The binder covers a mostly helical surface of a BON domain-containing protein from a Burkholderiales bacterium. This surface joins the target's N-terminal stretch to the start of a later helix, mixing nonpolar side chains with lysines and exposed backbone groups.

Target sequence: MNQANQLTPTPQKLREIANDIAKEAGISPGQVTIQANGNGGYTATVGGVSHSGSLKEVTDWARAEARRLAEESRSDDYGPGGM

The starting design is a 94-residue minibinder that meets this surface mainly through its second and third helices.

Starting sequence: SLITRATLNKLFDILIDKIEKVEKEPVPDYTRDILRNFMEALFGNAKTFKEFLDLFAQNKTNLATFLQGVYGYDYKKAVEDIYNLFKAELAALS

Co-folded model of the target and the binder:
Amino acid sequence: MNQANQLTPTPQKLREIANDIAKEAGISPGQVTIQANGNGGYTATVGGVSHSGSLKEVTDWARAEARRLAEESRSDDYGPGGM
Amino acid sequence: SLITRATLNKLFDILIDKIEKVEKEPVPDYTRDILRNFMEALFGNAKTFKEFLDLFAQNKTNLATFLQGVYGYDYKKAVEDIYNLFKAELAALS
């Protein structure tokens, strides 16, 4: 066994990253998930919306989406769909 | 020469600095943590500078694959540069 296992993010590590993103944005930890997709990439899900790519790409996306979701929650006074 | 924790810490700084120069932004904490654990594993299995360099060289492809997973592009050149920076630093300390 080489040291490849040290360089593979575990499911626990990915959960920690996702939980940190939710905490930074002020949304529930269950609203952010990140999973390896089996081909060297990752998929993040925030509030039912998903994005796939490199780990940095999906974590950057998830931070932005989590902040947007948090802002929508705080802005309870917008009227008919903000359109 | 025997590898020490102080030397490991300096090599880790070299590793992070090279990645940050390539990316032009700080290495995220989650990536930094994984890279630290990797360097600690090499340190725990090497007594000498030569043994450390040999273990690092054996893992260059794995490191490049990990960084490609994080950043989305080919890190083989940057990893080779890091290896050469390690060689130069350890030679200077010898």

All structures and binding outcomes here are computed, and none has been checked by experiment.

## Design 1: A46S

Problem: Binder Ala46 sits in a loop with no steady target contact. What does adding a hydroxyl through A46S do?

Solution: The design is predicted to bind worse than the start. Ser46 also makes no steady contact, but binder Tyr30 loses its packing and hydrogen bond with target Thr59, and binder Val70 its hydrogen bond to target Ser54. The effect may be indirect.

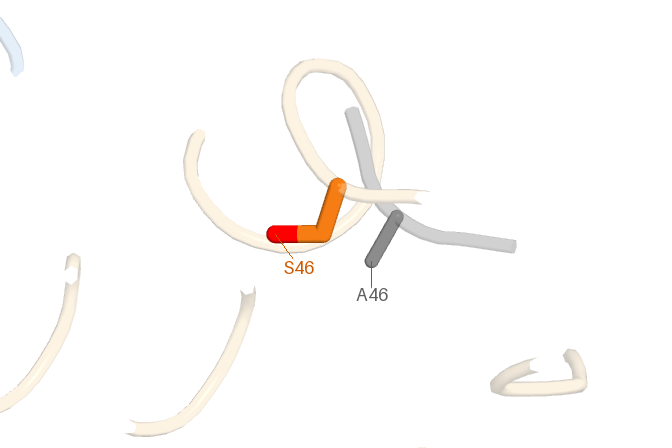
A46S, with the old side chain gray and the new orange; target residues, blue in other close-ups, are too distant to appear. Dashes in these pictures mark polar contacts in a single prediction; a bond that most other predictions lack is treated as absent in the text.

## Design 2: L42N

Problem: Binder Leu42, in helix 2, rests against target Gln3. Does the polar edit L42N suit this polar neighbor?

Solution: It is predicted to destabilize the complex greatly. Asn42 hydrogen-bonds to target Gln6 but gives up the Gln3 packing, which is probably worth more.

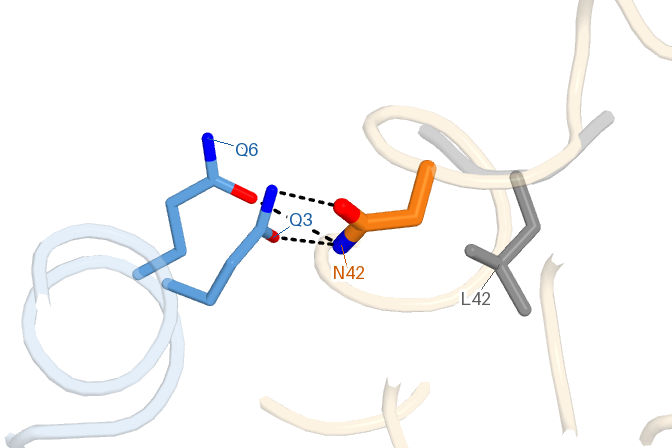
L42N near target Gln3 and Gln6, with the old binder overlaid on the new pose.

## Design 3: F49G

Problem: Binder Phe49, in helix 3, has no lasting contact with the target. What happens when F49G removes its side chain?

Solution: Predicted binding is far worse. Gly49 makes no contact either, so the interface offers no explanation. Replacing a large ring with flexible glycine may weaken the binder's own fold.

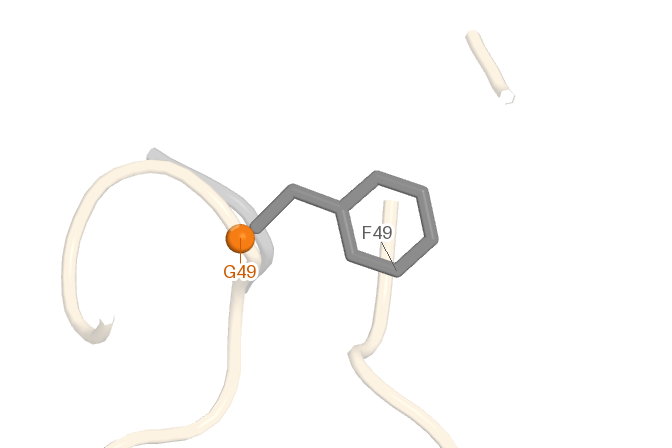
F49G, with no target residue near enough to draw.

## Design 4: N59Q

Problem: Binder Asn59, in helix 3, only grazes target Gln3 and Ala4. How does the longer reach of N59Q fare?

Solution: The design is predicted to bind far worse. Gln59 packs against target Gln3 and hydrogen-bonds to the Ala4 backbone, but the contacts with target Thr59 and Ser54 lost in design 1 vanish again. The local gain may shift the binder's seating.

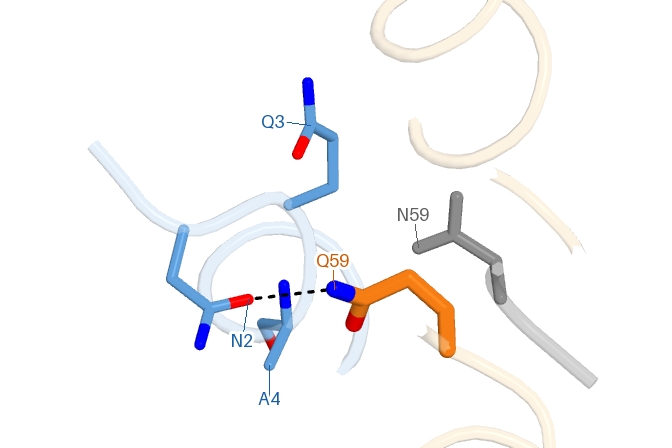
N59Q beside target Asn2, Gln3 and Ala4.

## Design 5: I34M

Problem: Binder Ile34, in helix 2, lies against target Leu7, Pro9 and Lys13. What follows from an unbranched chain, I34M?

Solution: The edit is predicted to destabilize the complex. Met34 touches target Leu7, Thr8 and Pro9 but leaves Lys13. Despite new packing elsewhere, binder Asp33 loses its salt bridge to target Lys13, and binder Phe66 leaves target Pro9. Methionine may fit this patch less snugly.

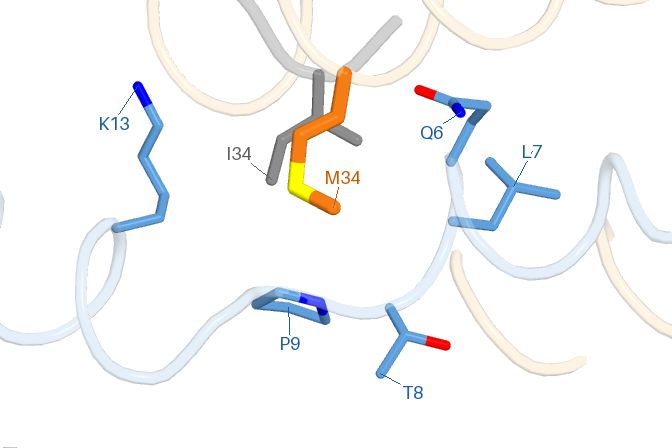
I34M among target Gln6, Leu7, Thr8, Pro9 and Lys13.

## Design 6: Y71F

Problem: Binder Tyr71, in helix 3, leans on target Lys56. Does removing its hydroxyl through Y71F matter?

Solution: The design is predicted to bind far worse. It has no reliably modeled pose, so the hydroxyl appears important but its role is unclear.

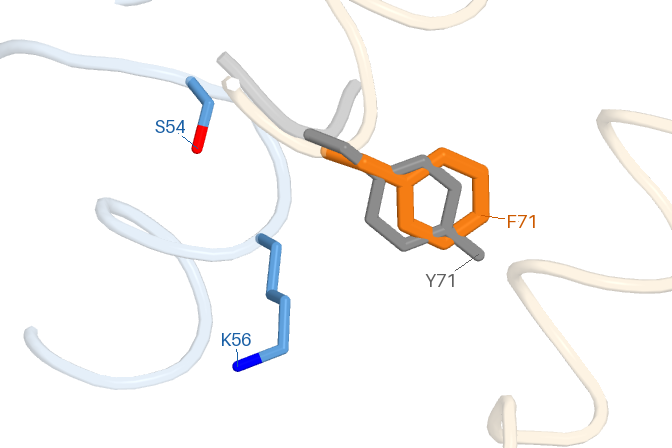
Y71F beside target Ser54 and Lys56.

## Design 7: Y30F/D33S

Problem: In helix 2, binder Tyr30 contacts target Ile17, Leu55 and Thr59, hydrogen-bonding to the last, while binder Asp33 forms a salt bridge with target Lys13. What does Y30F/D33S do?

Solution: Predicted binding is about unchanged, and the start remains the current lead. Phe30 packs against target Lys13, Ile17 and Leu55, while Ser33 only brushes Lys13. Both polar links seem dispensable, although the edits could offset each other.

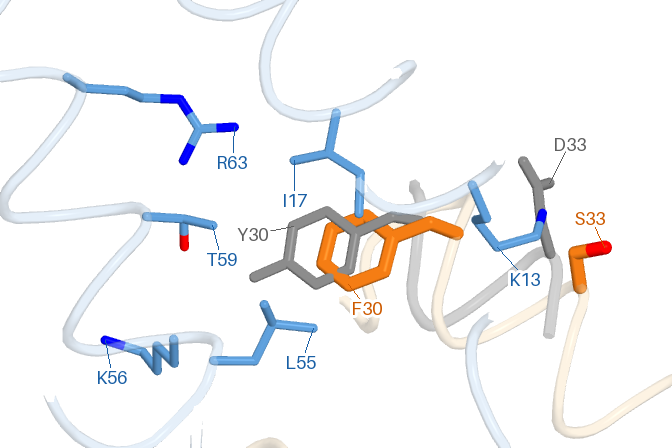
Y30F/D33S with target Lys13, Ile17, Leu55 and Thr59 among those shown.

## Design 8: Y73K

Problem: Binder Tyr73 lies in a loop without steady target contact. What comes of introducing a charge with Y73K?

Solution: The design is predicted to bind better and becomes the current lead. Lys73 also has no steady partner on the target, so contacts leave the gain unexplained.

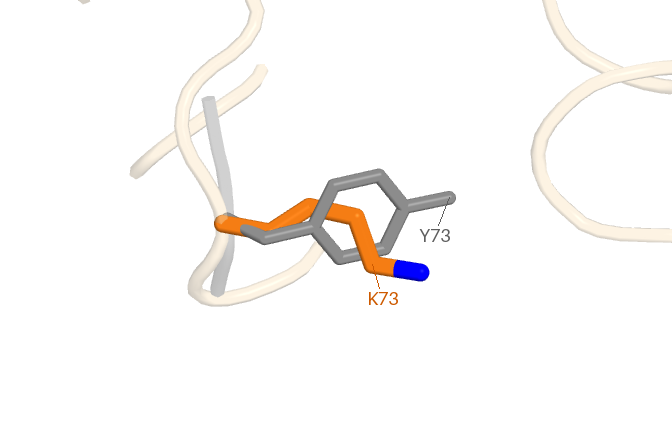
Y73K, with no target residue within drawing range.

## Design 9: K24G/I34F

Problem: Binder loop residue Lys24 has no steady target contact, while Ile34 touches target Leu7, Pro9 and Lys13. How does K24G/I34F fare?

Solution: The pair is predicted to stabilize the complex and joins Y73K in the current lead. Phe34 lies against target Pro9 and Lys13, binder Asn37 gains packing with target Gln6, and Gly24 makes no steady contact. The ring may suit proline and lysine's hydrocarbon stem, but neither edit can be credited alone.

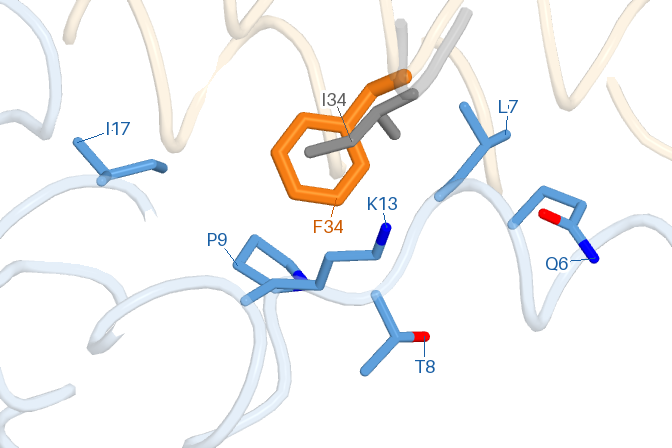
I34F among target Gln6, Leu7, Thr8, Pro9, Lys13 and Ile17.

## Design 10: L42Y

Problem: Binder Leu42 still meets target Gln3. What does an aromatic ring, L42Y, do here?

Solution: Predicted binding is far worse than for the current lead. Tyr42 keeps the Gln3 contact, so no lost partner explains this. The ring may be too bulky.

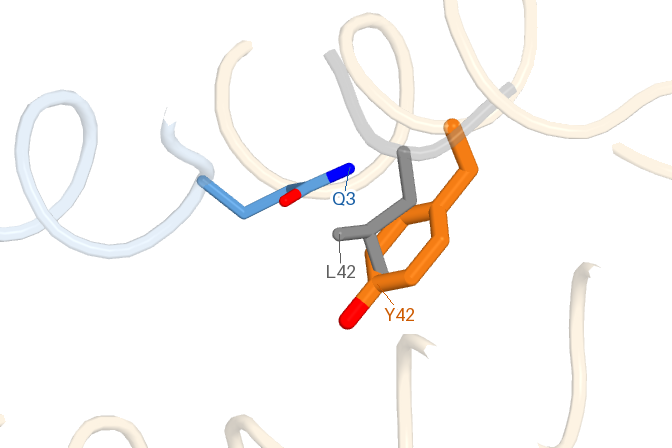
L42Y beside target Gln3.

## Design 11: F34V/N45K

Problem: In helix 2, binder Phe34 covers target Pro9 and Lys13, and binder Asn45 touches target Met1. What is the effect of F34V/N45K?

Solution: The pair is predicted to destabilize the complex greatly. Lys45 retains target Met1, but Val34 reaches only target Leu7. Binder Glu25 and Pro28 lose packing with target Lys56, and binder Tyr30 gains target Pro9 and Lys13 but loses its hydrogen bond. Valine may be too small, though N45K could share the blame.

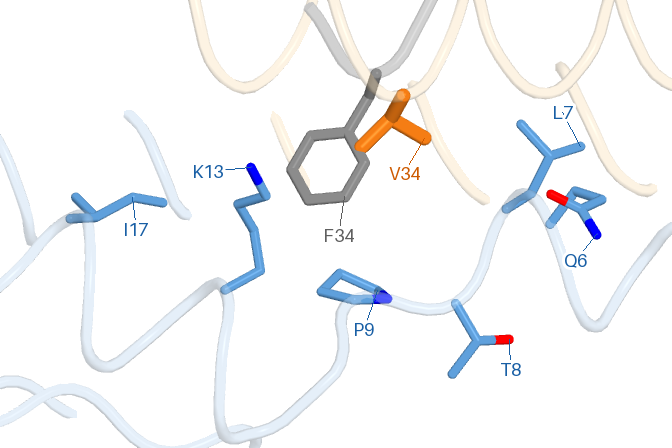
F34V among target Gln6, Leu7, Thr8, Pro9, Lys13 and Ile17.

## Design 12: G69V

Problem: Binder Gly69, in helix 3, forms a backbone hydrogen bond with target Leu55. What happens when G69V adds a side chain?

Solution: The design is predicted to bind worse. Val69 keeps that bond and reaches target Tyr42, but binder Val70 loses its own backbone bond to target Leu55, among other shifts. A side chain probably hinders the backbones' close approach.

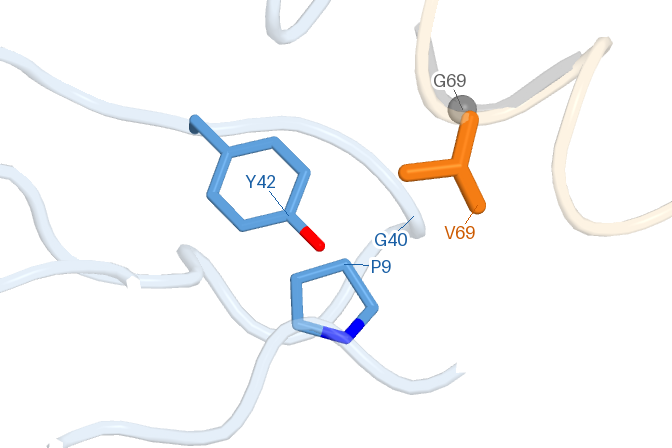
G69V near target Pro9, Gly40 and Tyr42.

## Design 13: Y30Q/F38Y

Problem: Binder Tyr30 meets target Ile17, Leu55 and Thr59, and binder Phe38, also in helix 2, meets target Gln3 and Leu7. How does the more polar Y30Q/F38Y fare?

Solution: It is predicted to bind far worse, and its placement on the target is uncertain. Weaker nonpolar packing is a plausible cause, but the edits cannot be separated.

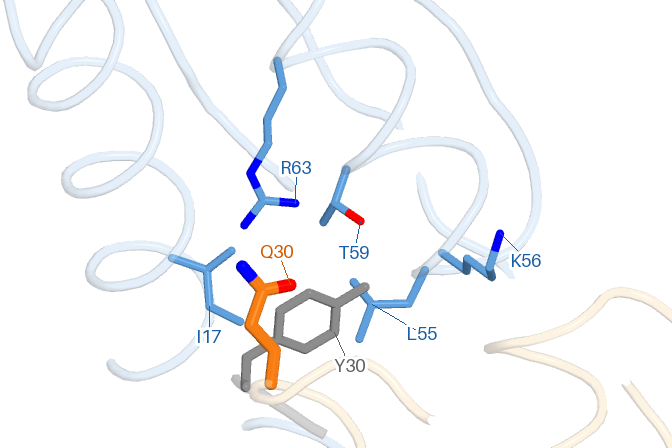
Y30Q with target Ile17, Leu55, Lys56, Thr59 and Arg63.

## Design 14: G69Y

Problem: Binder Gly69 holds target Leu55 through its backbone alone. What does a ring, G69Y, bring?

Solution: The edit is predicted to destabilize the complex. Tyr69 keeps its backbone bond and contacts target Pro9, Gly40 and Tyr42. However, binder Val70 again loses its bond to target Leu55, and binder Glu25 its packing with target Lys56. As with valine, added packing seems not to repay the disturbed backbone pairing.

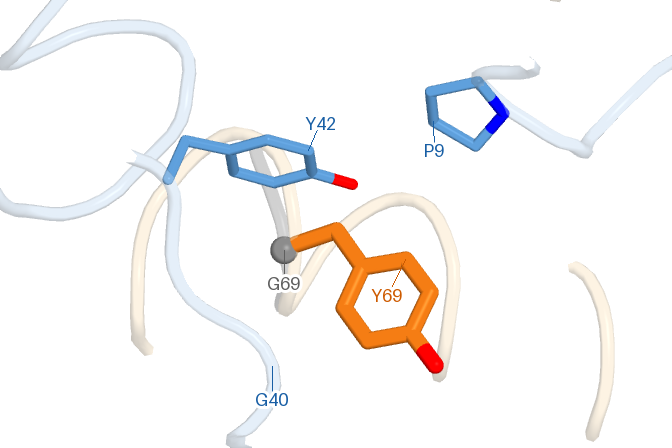
G69Y near target Pro9, Gly40 and Tyr42.

## Design 15: Y30W

Problem: Binder Tyr30 sits against target Ile17, Leu55 and Thr59, with a hydrogen bond to Thr59. What does the larger ring of Y30W do?

Solution: Predicted binding is far worse. Trp30 keeps all three neighbors but lacks the hydrogen bond. Since Phe30 also lacks it in design 7 without evident cost, size or shape is the likelier cause.

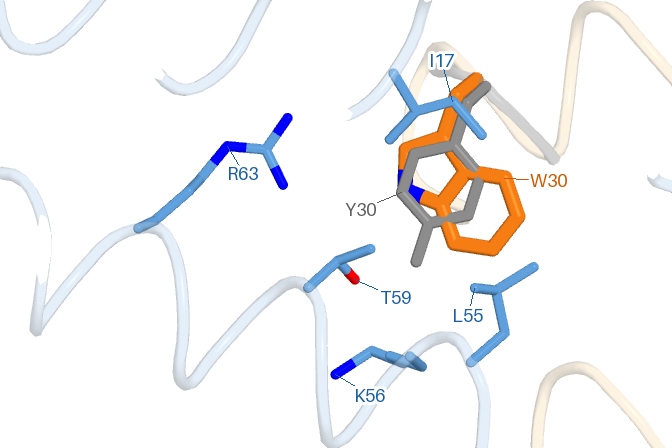
Y30W with target Ile17, Leu55, Lys56, Thr59 and Arg63.

## Design 16: P28E

Problem: Binder Pro28, in a loop, rests on target Lys56. How does the acidic edit P28E fare?

Solution: It is predicted to stabilize the complex and enters the current lead. Glu28 gives up that packing and sits near target Asp60, a like charge, so its contacts do not explain the gain. Removing proline may let the loop relax.

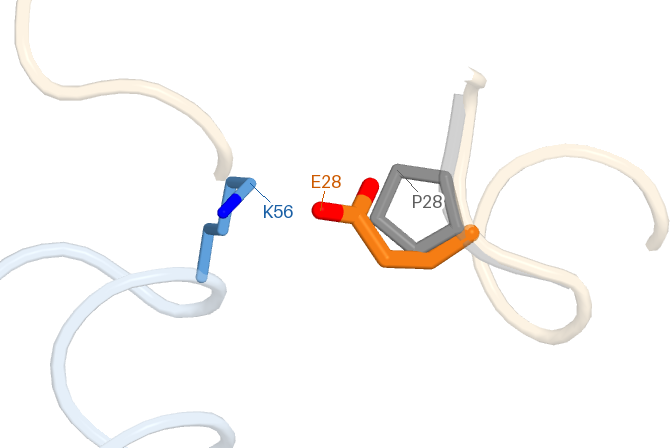
P28E beside target Lys56.

## Design 17: L42M

Problem: Binder Leu42 packs against target Gln3. What changes with the more flexible L42M?

Solution: The design is predicted to bind about as well as the current lead, which keeps leucine. Met42 preserves the Gln3 contact, probably because it is similarly sized and nonpolar.

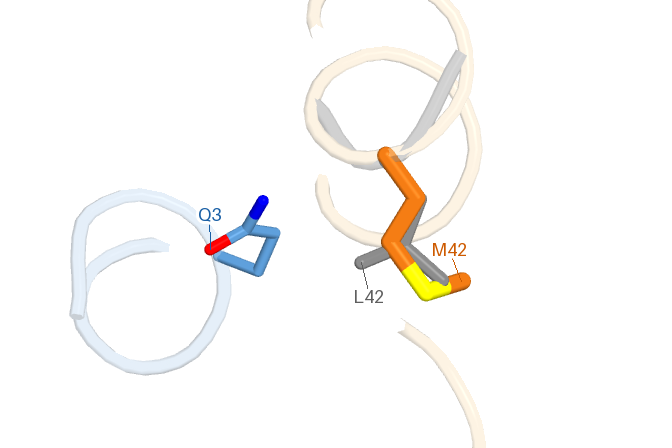
L42M beside target Gln3.

## The resulting binder

The best design overall is design 16, carrying K24G/P28E/I34F/Y73K. It is predicted to bind far better than the start, with a confidently modeled interface.

Final sequence: SLITRATLNKLFDILIDKIEKVEGEPVEDYTRDFLRNFMEALFGNAKTFKEFLDLFAQNKTNLATFLQGVYGKDYKKAVEDIYNLFKAELAALS

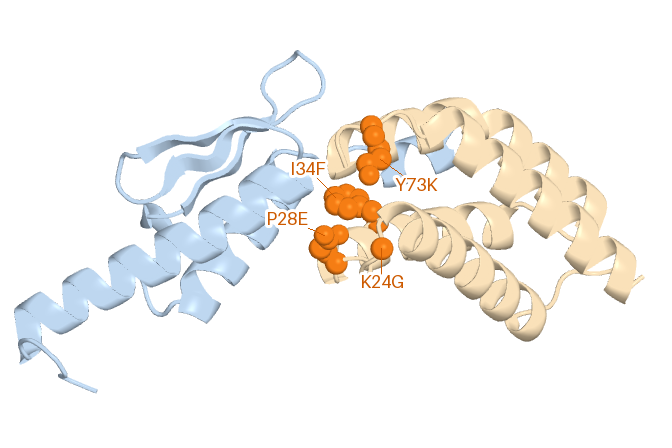
The final complex, with the target pale blue, the binder pale orange and side chains that differ from the start as orange spheres.

Along binder helix 2, the predictions favor well-sized, largely nonpolar side chains. Position 30 suits tyrosine, or perhaps phenylalanine, against target Ile17 and Leu55. Phe34, introduced together with Gly24, covers target Pro9 and Lys13, and position 42 suits leucine or methionine against target Gln3. Binder Phe38, Leu63 and Phe66 surround target Leu7, though none is edited alone.

In helix 3, they favor Gly69, which with Val70 pairs with the target backbone around Leu55, and Tyr71 against target Lys56, which also forms a salt bridge with binder Glu25. In the binder's loops they favor Glu28 and Lys73, for unclear reasons.

They disfavor tryptophan at binder position 30, methionine at 34, asparagine or tyrosine at 42, serine at 46, glycine at 49, glutamine at 59, valine or tyrosine at 69, and phenylalanine at 71. On this surface, an added contact is often a poor predicted trade when it disturbs existing packing or backbone hydrogen bonds.